# Nanobody mutations against a helix-turn-helix protein

The nanobody covers a surface of the helix-turn-helix target made of helices and neighbouring loops, where hydrophobic side chains lie among polar and charged ones.

Target sequence: MLNRALFKAELVKNGYTFKSMANEIGISERTFSTRVKTGDFGSSEIDIMVDRLHIKDPRPVFFAQLVT

Starting nanobody (VHH): EVQLVESGGGLVQPGGSLRLSCAASGYPFSNSFTGWYRQAPGKGREFVAAILGRSLIFYADSVKGRFTISRDNSKNTVYLQMNSLRAEDTAVYYCAAQPLTRSSEVYWGQGTQVTVSS

All structures and outcomes here are computed, and none has been tested experimentally. Numbering is sequential along each chain and follows no antibody scheme. Each variant is made from, and compared with, the incumbent, the best design so far. Mutations are always in the nanobody, and the residues it contacts are the target's.

## F33E and G53N

In CDR1, F33 rests against the target's R59, F63 and L66, while G53 in CDR2 grazes S43. The variant ranks lower and has no reliable pose. Replacing an aromatic ring with a charge beside hydrophobic residues is a plausible cause, though G53N may contribute.

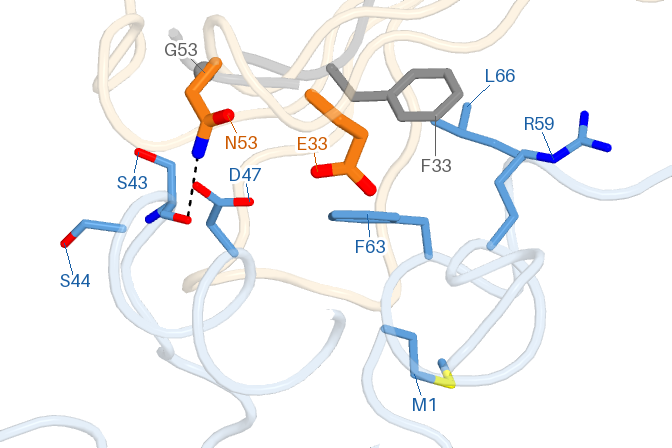
F33E and G53N, with old side chains gray, new ones orange, and target residues including S43, R59, F63 and L66 blue. Throughout, dashed lines are the polar contacts of just the one model drawn; the description keeps to bonds found in a majority of the models.

## N31R and F58N

N31 in CDR1 hydrogen-bonds to target S43, and F58 in CDR2 lies along D57, P58 and R59. Together the mutations bring a predicted loss. The nanobody cannot be placed with confidence, so the contacts offer no explanation.

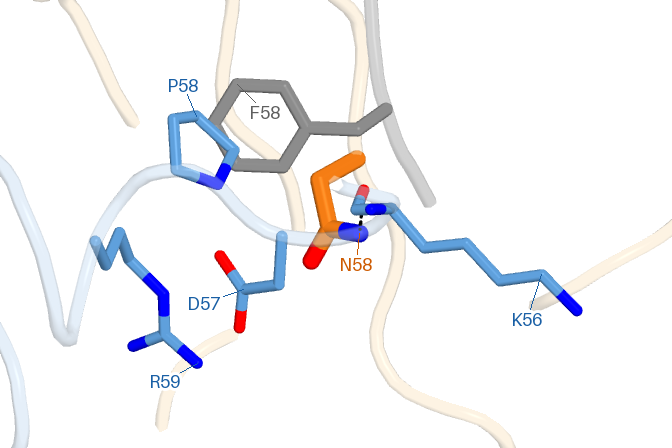
F58N beside target residues K56, D57, P58 and R59.

## G53Y and L56P

Within CDR2, G53 brushes target S43 and L56 meets V50. This variant is predicted to bind more weakly. Its pose is uncertain, but tyrosine could crowd the interface, or proline could distort the loop.

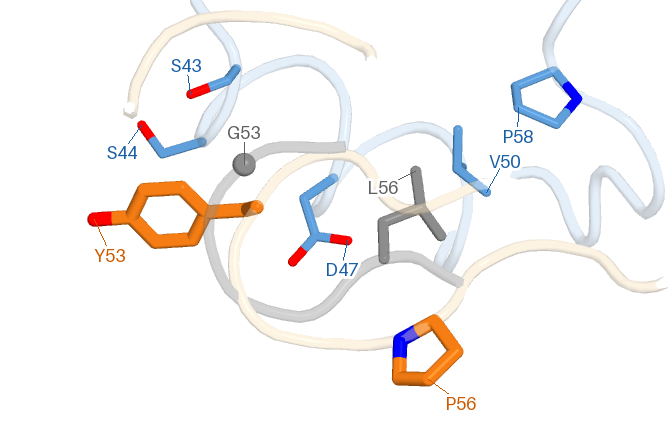
L56P and G53Y with target S43, D47, V50 and P58.

## F33R and A96S

F33 covers the target's R59, F63 and L66, and A96 in CDR3 just reaches L66. The pair ranks lower. No dependable pose emerges; an arginine at position 33 might be repelled by target R59.

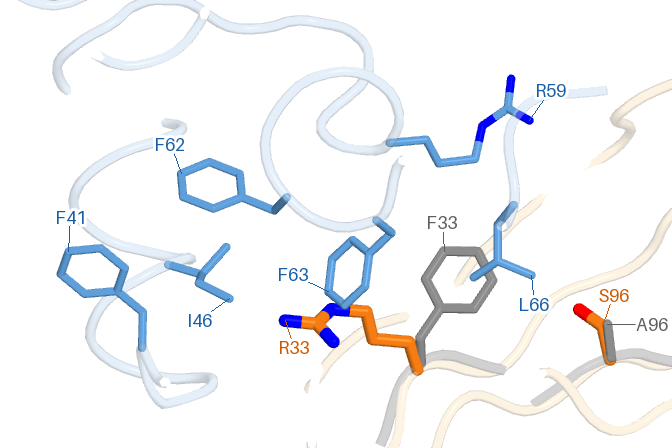
F33R and A96S laid onto the earlier design's pose, near target R59, F63 and L66.

## F33Y, L52E and A96V

F33 contacts target R59, F63 and L66, L52 in CDR2 sits against I46 and F63, and A96 skims L66. The ranking is essentially unchanged, and the starting design remains the incumbent. Without a trustworthy pose, the tie does not show that glutamate suits this hydrophobic patch.

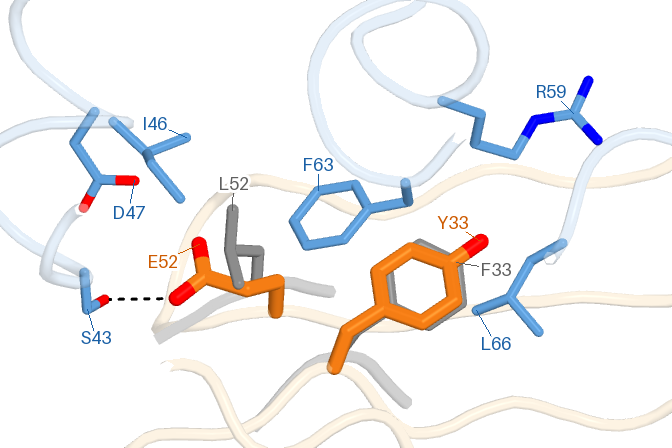
L52E and F33Y with target I46, R59, F63 and L66.

## S55R and Q98A

S55 in CDR2 hydrogen-bonds to target D47, while Q98 in CDR3 makes only glancing contact with M1, F63, Q65 and L66. The result is a predicted gain, and both mutations carry forward.

R55 forms a salt bridge with D47, and A98 settles against F63. Nanobody L100 leaves S43 and F63, while T101 gains contact with F63 and hydrogen bonds to the backbones of target G39 and F41. Charge pairing, a resettled CDR3, or both could explain the gain.

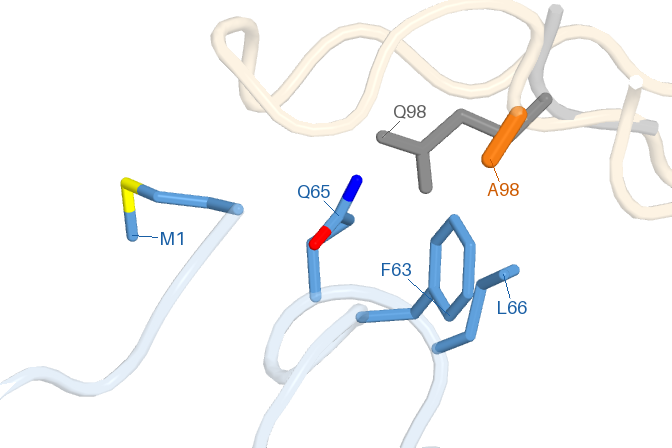
Q98A among target M1, F63, Q65 and L66.

## L100F and S104A

In CDR3, L100 now has no consistent partner, and S104 leans on target M1. The variant ranks higher and becomes the incumbent. F100 also lacks a steady contact, A104 stays on M1, and nanobody A98 now reaches L66. A subtle adjustment of the loop may be responsible, but neither mutation can be singled out.

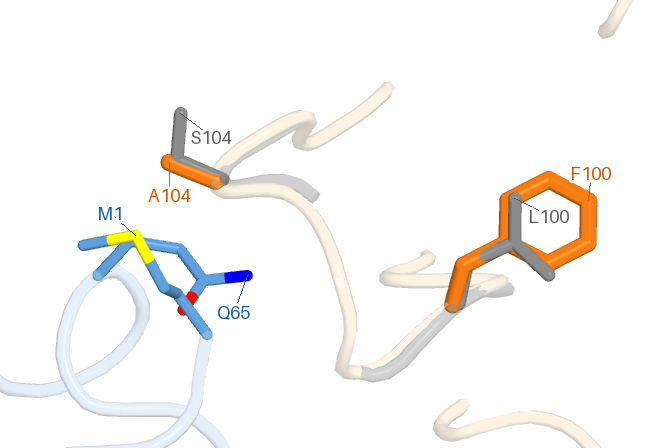
S104A and L100F with target M1 and Q65.

## F33A and G53T

F33 still lies against target R59, F63 and L66, and G53 hardly reaches S43. This pair ranks about level with the incumbent and is not adopted.

A33 keeps only F63, whereas T53 touches S43, I46 and F63 and hydrogen-bonds to D47. Nanobody L52 shifts from I46 to P58 and R59, and L56 gains P58. Hydrogen bonds from framework Y37 to target R59 and from T101 to the backbone of target F41 disappear. The gains and losses appear to cancel.

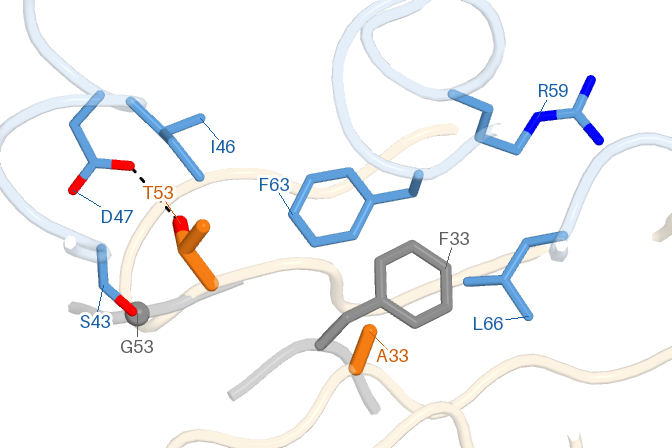
F33A and G53T with target S43, I46, D47, R59, F63 and L66.

## F33A, G53T and F58V

The same pair is joined by a mutation at F58, whose ring rests on target P58. The variant is predicted to bind far more tightly, and all three mutations enter the incumbent.

A33 touches F63, T53 meets S43 and hydrogen-bonds to D47, and V58 only skims D57 and P58. Nanobody L52 again trades I46 for P58 and R59, Y37 loses its bond to R59, and A98 gains Q65. Comparison with the preceding variant credits F58V, at least alongside A33 and T53. Since valine contacts so little, removing the ring may let CDR2 seat better.

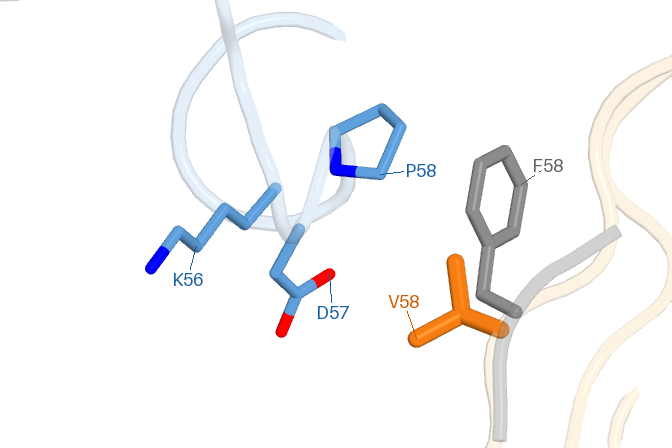
F58V next to target K56, D57 and P58.

## A98P and S103K

In CDR3, A98 nestles against target Q65 and L66, and S103 has a backbone hydrogen bond to Q65. A large predicted loss follows. P98 keeps both contacts, but K103 loses the bond and merely brushes M1 and Q65. The missing bond or proline's constraint on the loop may account for it.

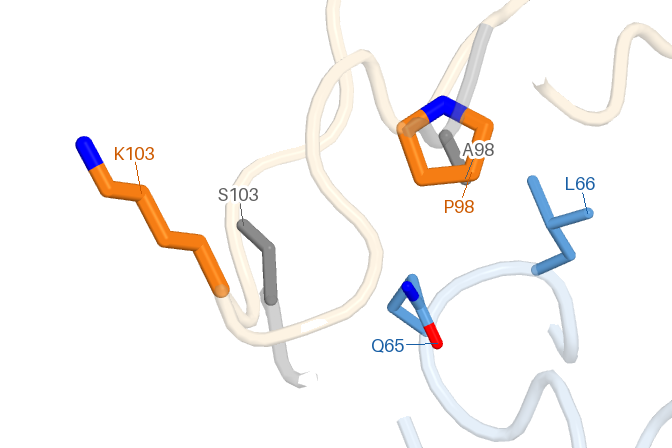
A98P and S103K beside target Q65 and L66.

## L52M, T53R and L56M

L52 contacts target P58, R59 and F63, T53 touches S43 and bonds to D47, and L56 lies over D47, V50 and P58. The variant ranks far lower, with no convincing pose. Three longer side chains may be more than this closely fitted part of CDR2 can hold.

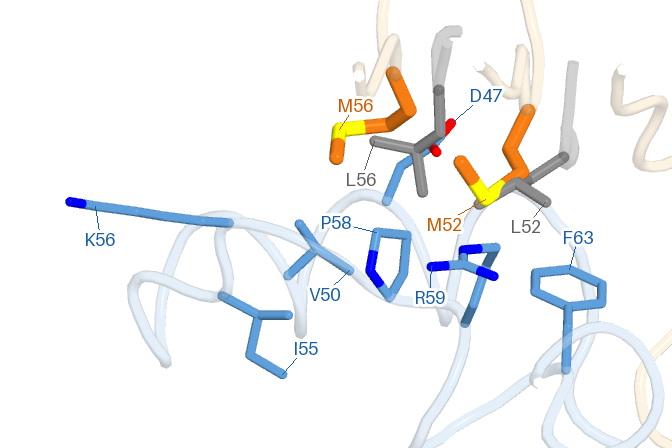
L56M and L52M with target D47, V50, P58, R59 and F63.

## R54P and P99I

Neither R54 in CDR2 nor P99 in CDR3 steadily touches the target. Mutating both gives a predicted loss. P54 grazes target S43, and I99 finds no lasting partner. The contacts explain little, though adding one proline and removing another could reshape the loops.

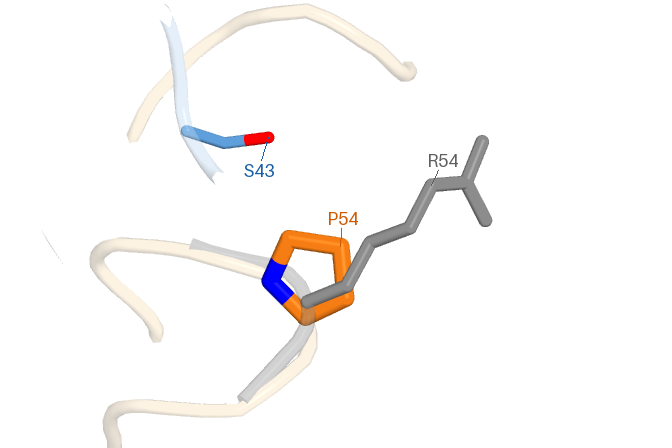
R54P near target S43.

## R55S, T101G and R102F

R55 now rests against target D47. In CDR3, T101 shares a backbone-to-backbone hydrogen bond with M1, and R102 forms a salt bridge with D40. The variant is predicted to bind much more weakly.

S55 hydrogen-bonds to D47, but G101 and F102 make only faint contacts, and nanobody F100 moves onto F63. Losing CDR3's polar attachments is a likely cause, although R55S may share the blame.

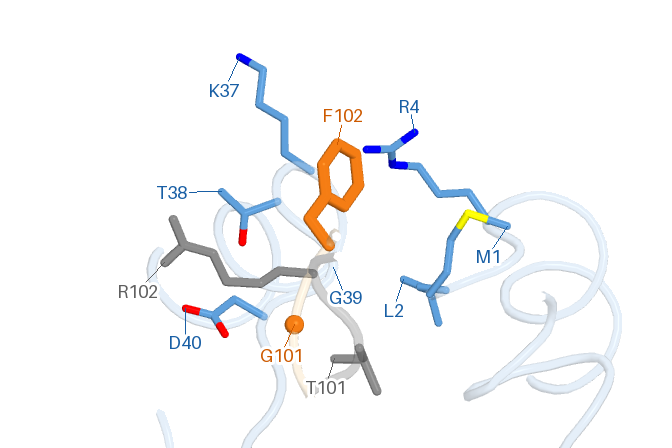
T101G and R102F with target M1, T38, G39 and D40.

## A33D and L56M

A33 faces target F63, and L56 spans D47, V50 and P58. The predicted loss is large, and the pose is unresolved. Burying aspartate against an aromatic ring is probably costly, but the effect of L56M cannot be separated.

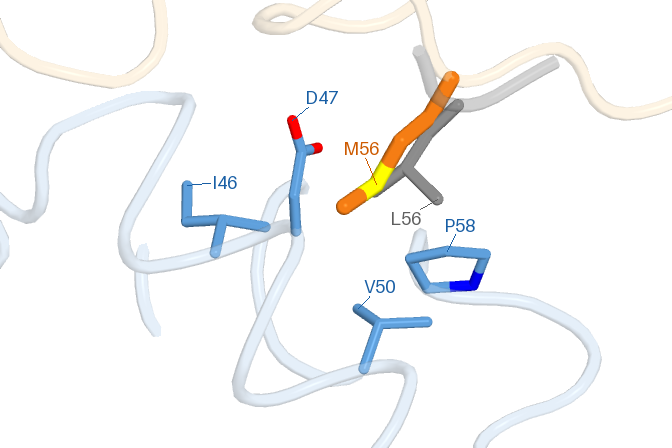
L56M laid onto the earlier design's pose, with target I46, D47, V50 and P58.

## T53L, P99F and F100Y

T53 touches target S43 and bonds to D47, P99 has no stable partner, and F100 brushes Q65. This combination ranks far lower.

L53 contacts S43, I46 and F63, but its side chain cannot hydrogen-bond. F99 stays unengaged, and Y100 makes a backbone hydrogen bond to Q65. Nanobody R54 forms a salt bridge with D47 as R55 leaves it, and S103 bonds to M1 backbone to backbone. The added contacts may fail to replace threonine's bond to D47.

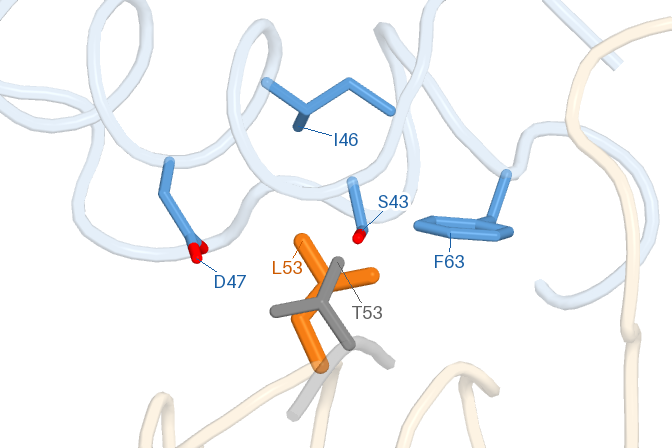
T53L among target S43, I46, D47 and F63.

## R55G and V106P

R55 leans on target D47, and V106 in CDR3 on Q65 and L66. The nanobody is predicted to bind far more weakly and has no well-defined pose. Glycine removes the side chain facing D47, while proline could disturb the end of CDR3.

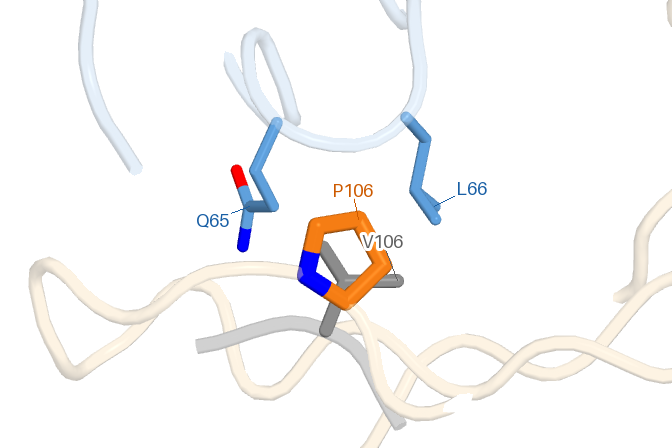
V106P laid onto the earlier design's pose, beside target Q65 and L66.

## L52M, L56I and T101V

L52 meets target P58, R59 and F63, L56 covers D47, V50 and P58, and the T101 backbone bonds to M1. The outcome is a large predicted loss. All these contacts survive, and nanobody T53 adds I46 and F63, so the contacts do not explain it. Leucine's exact shape or threonine's hydroxyl may matter.

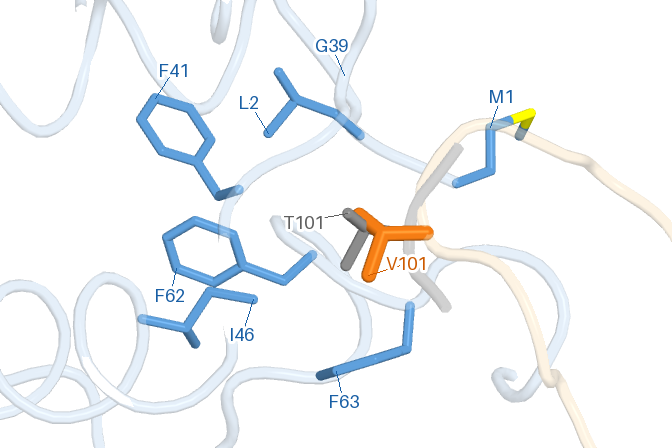
T101V with target M1, G39, F41 and F63.

## L52F, T53S and T101G

L52 sits on target P58, R59 and F63, T53 engages S43 and D47, and T101 bonds to the M1 backbone. The variant ranks much lower.

F52 keeps the same partners, S53 holds D47 but loses S43, and G101 loses the M1 bond. Nanobody R55 leaves D47, while F100 gains G42, S43 and F63. A looser CDR3 or extra bulk at position 52 could be responsible.

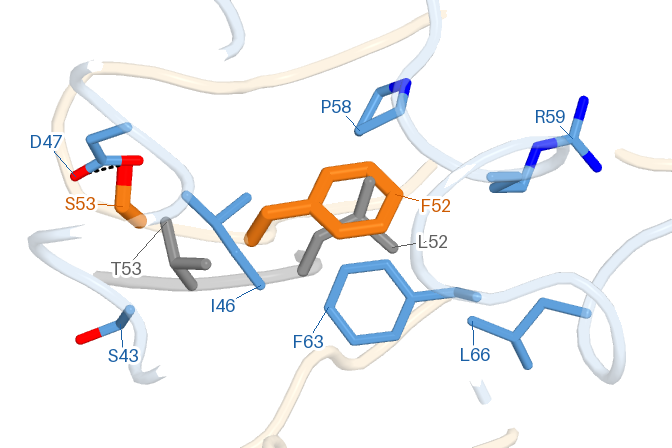
L52F and T53S with target S43, D47, P58, R59 and F63.

## L52F and S103Y

L52 touches target P58, R59 and F63, and S103 makes its backbone hydrogen bond to Q65. These mutations produce a large predicted loss. F52 adds L66, Y103 retains the bond, and nanobody T53 presses against D47. No lost contact accounts for the result; either new ring may strain the fit.

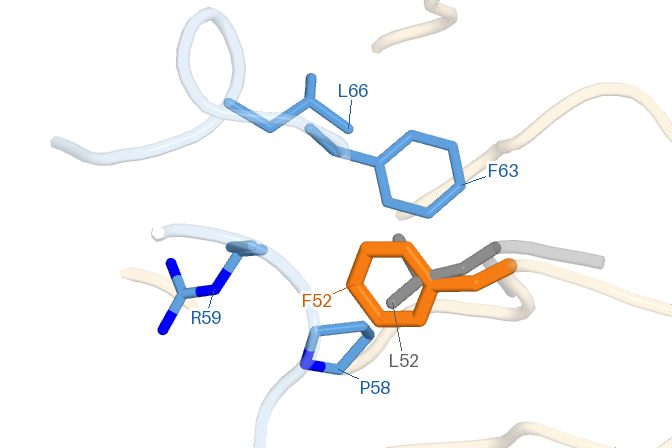
L52F against target P58, R59, F63 and L66.

## F33A, G53T, S55R, F58V, Q98A, L100F and S104A together

The best design overall carries these seven mutations. It ranks far higher than the start, and its interface is predicted with confidence.

Final nanobody: EVQLVESGGGLVQPGGSLRLSCAASGYPFSNSATGWYRQAPGKGREFVAAILTRRLIVYADSVKGRFTISRDNSKNTVYLQMNSLRAEDTAVYYCAAAPFTRSAEVYWGQGTQVTVSS

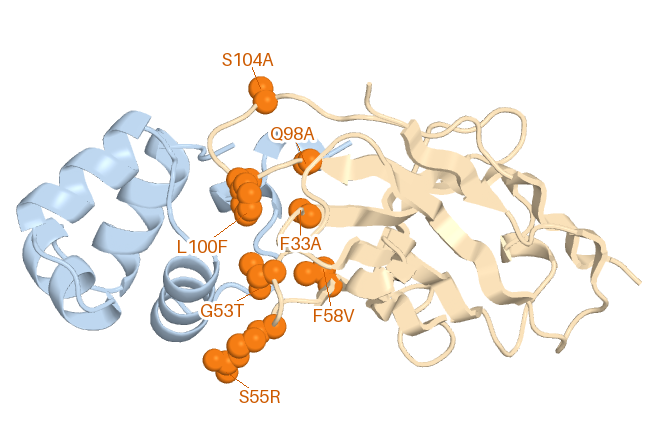
The whole final complex, with the target pale blue, the nanobody pale orange, and side chains that differ from the start as orange spheres.

## What this target wants from a binder

The predictions favor compact and aliphatic side chains over the target's hydrophobic surface. Nanobody A33 and L52 meet F63, L52 also covers P58 and R59, L56 covers V50, and A98 and V106 lie against Q65 and L66. With A33 and T53 present, valine is strongly favored over phenylalanine at position 58. This is the only isolated effect, so the other preferences are inferred from grouped mutations.

Polar contacts surround this core. Target D47 pairs with the small hydrogen-bonding T53 and lies against R55, while D40 pairs with the positive R102. The backbone at nanobody T101 and S103 bonds to M1 and Q65, and A104 rests on M1. In the framework, F47 contacts R59, Y37 bonds to the L66 backbone, and Y37 and W108 touch T68.

The predictions disfavor variants with a charge at position 33, a large side chain at 53, new prolines in CDR2 or CDR3, or replacements for T101 and R102. In the final design, even variants with conservative swaps for L52 and L56 rank far lower, suggesting that fit matters more than added contact.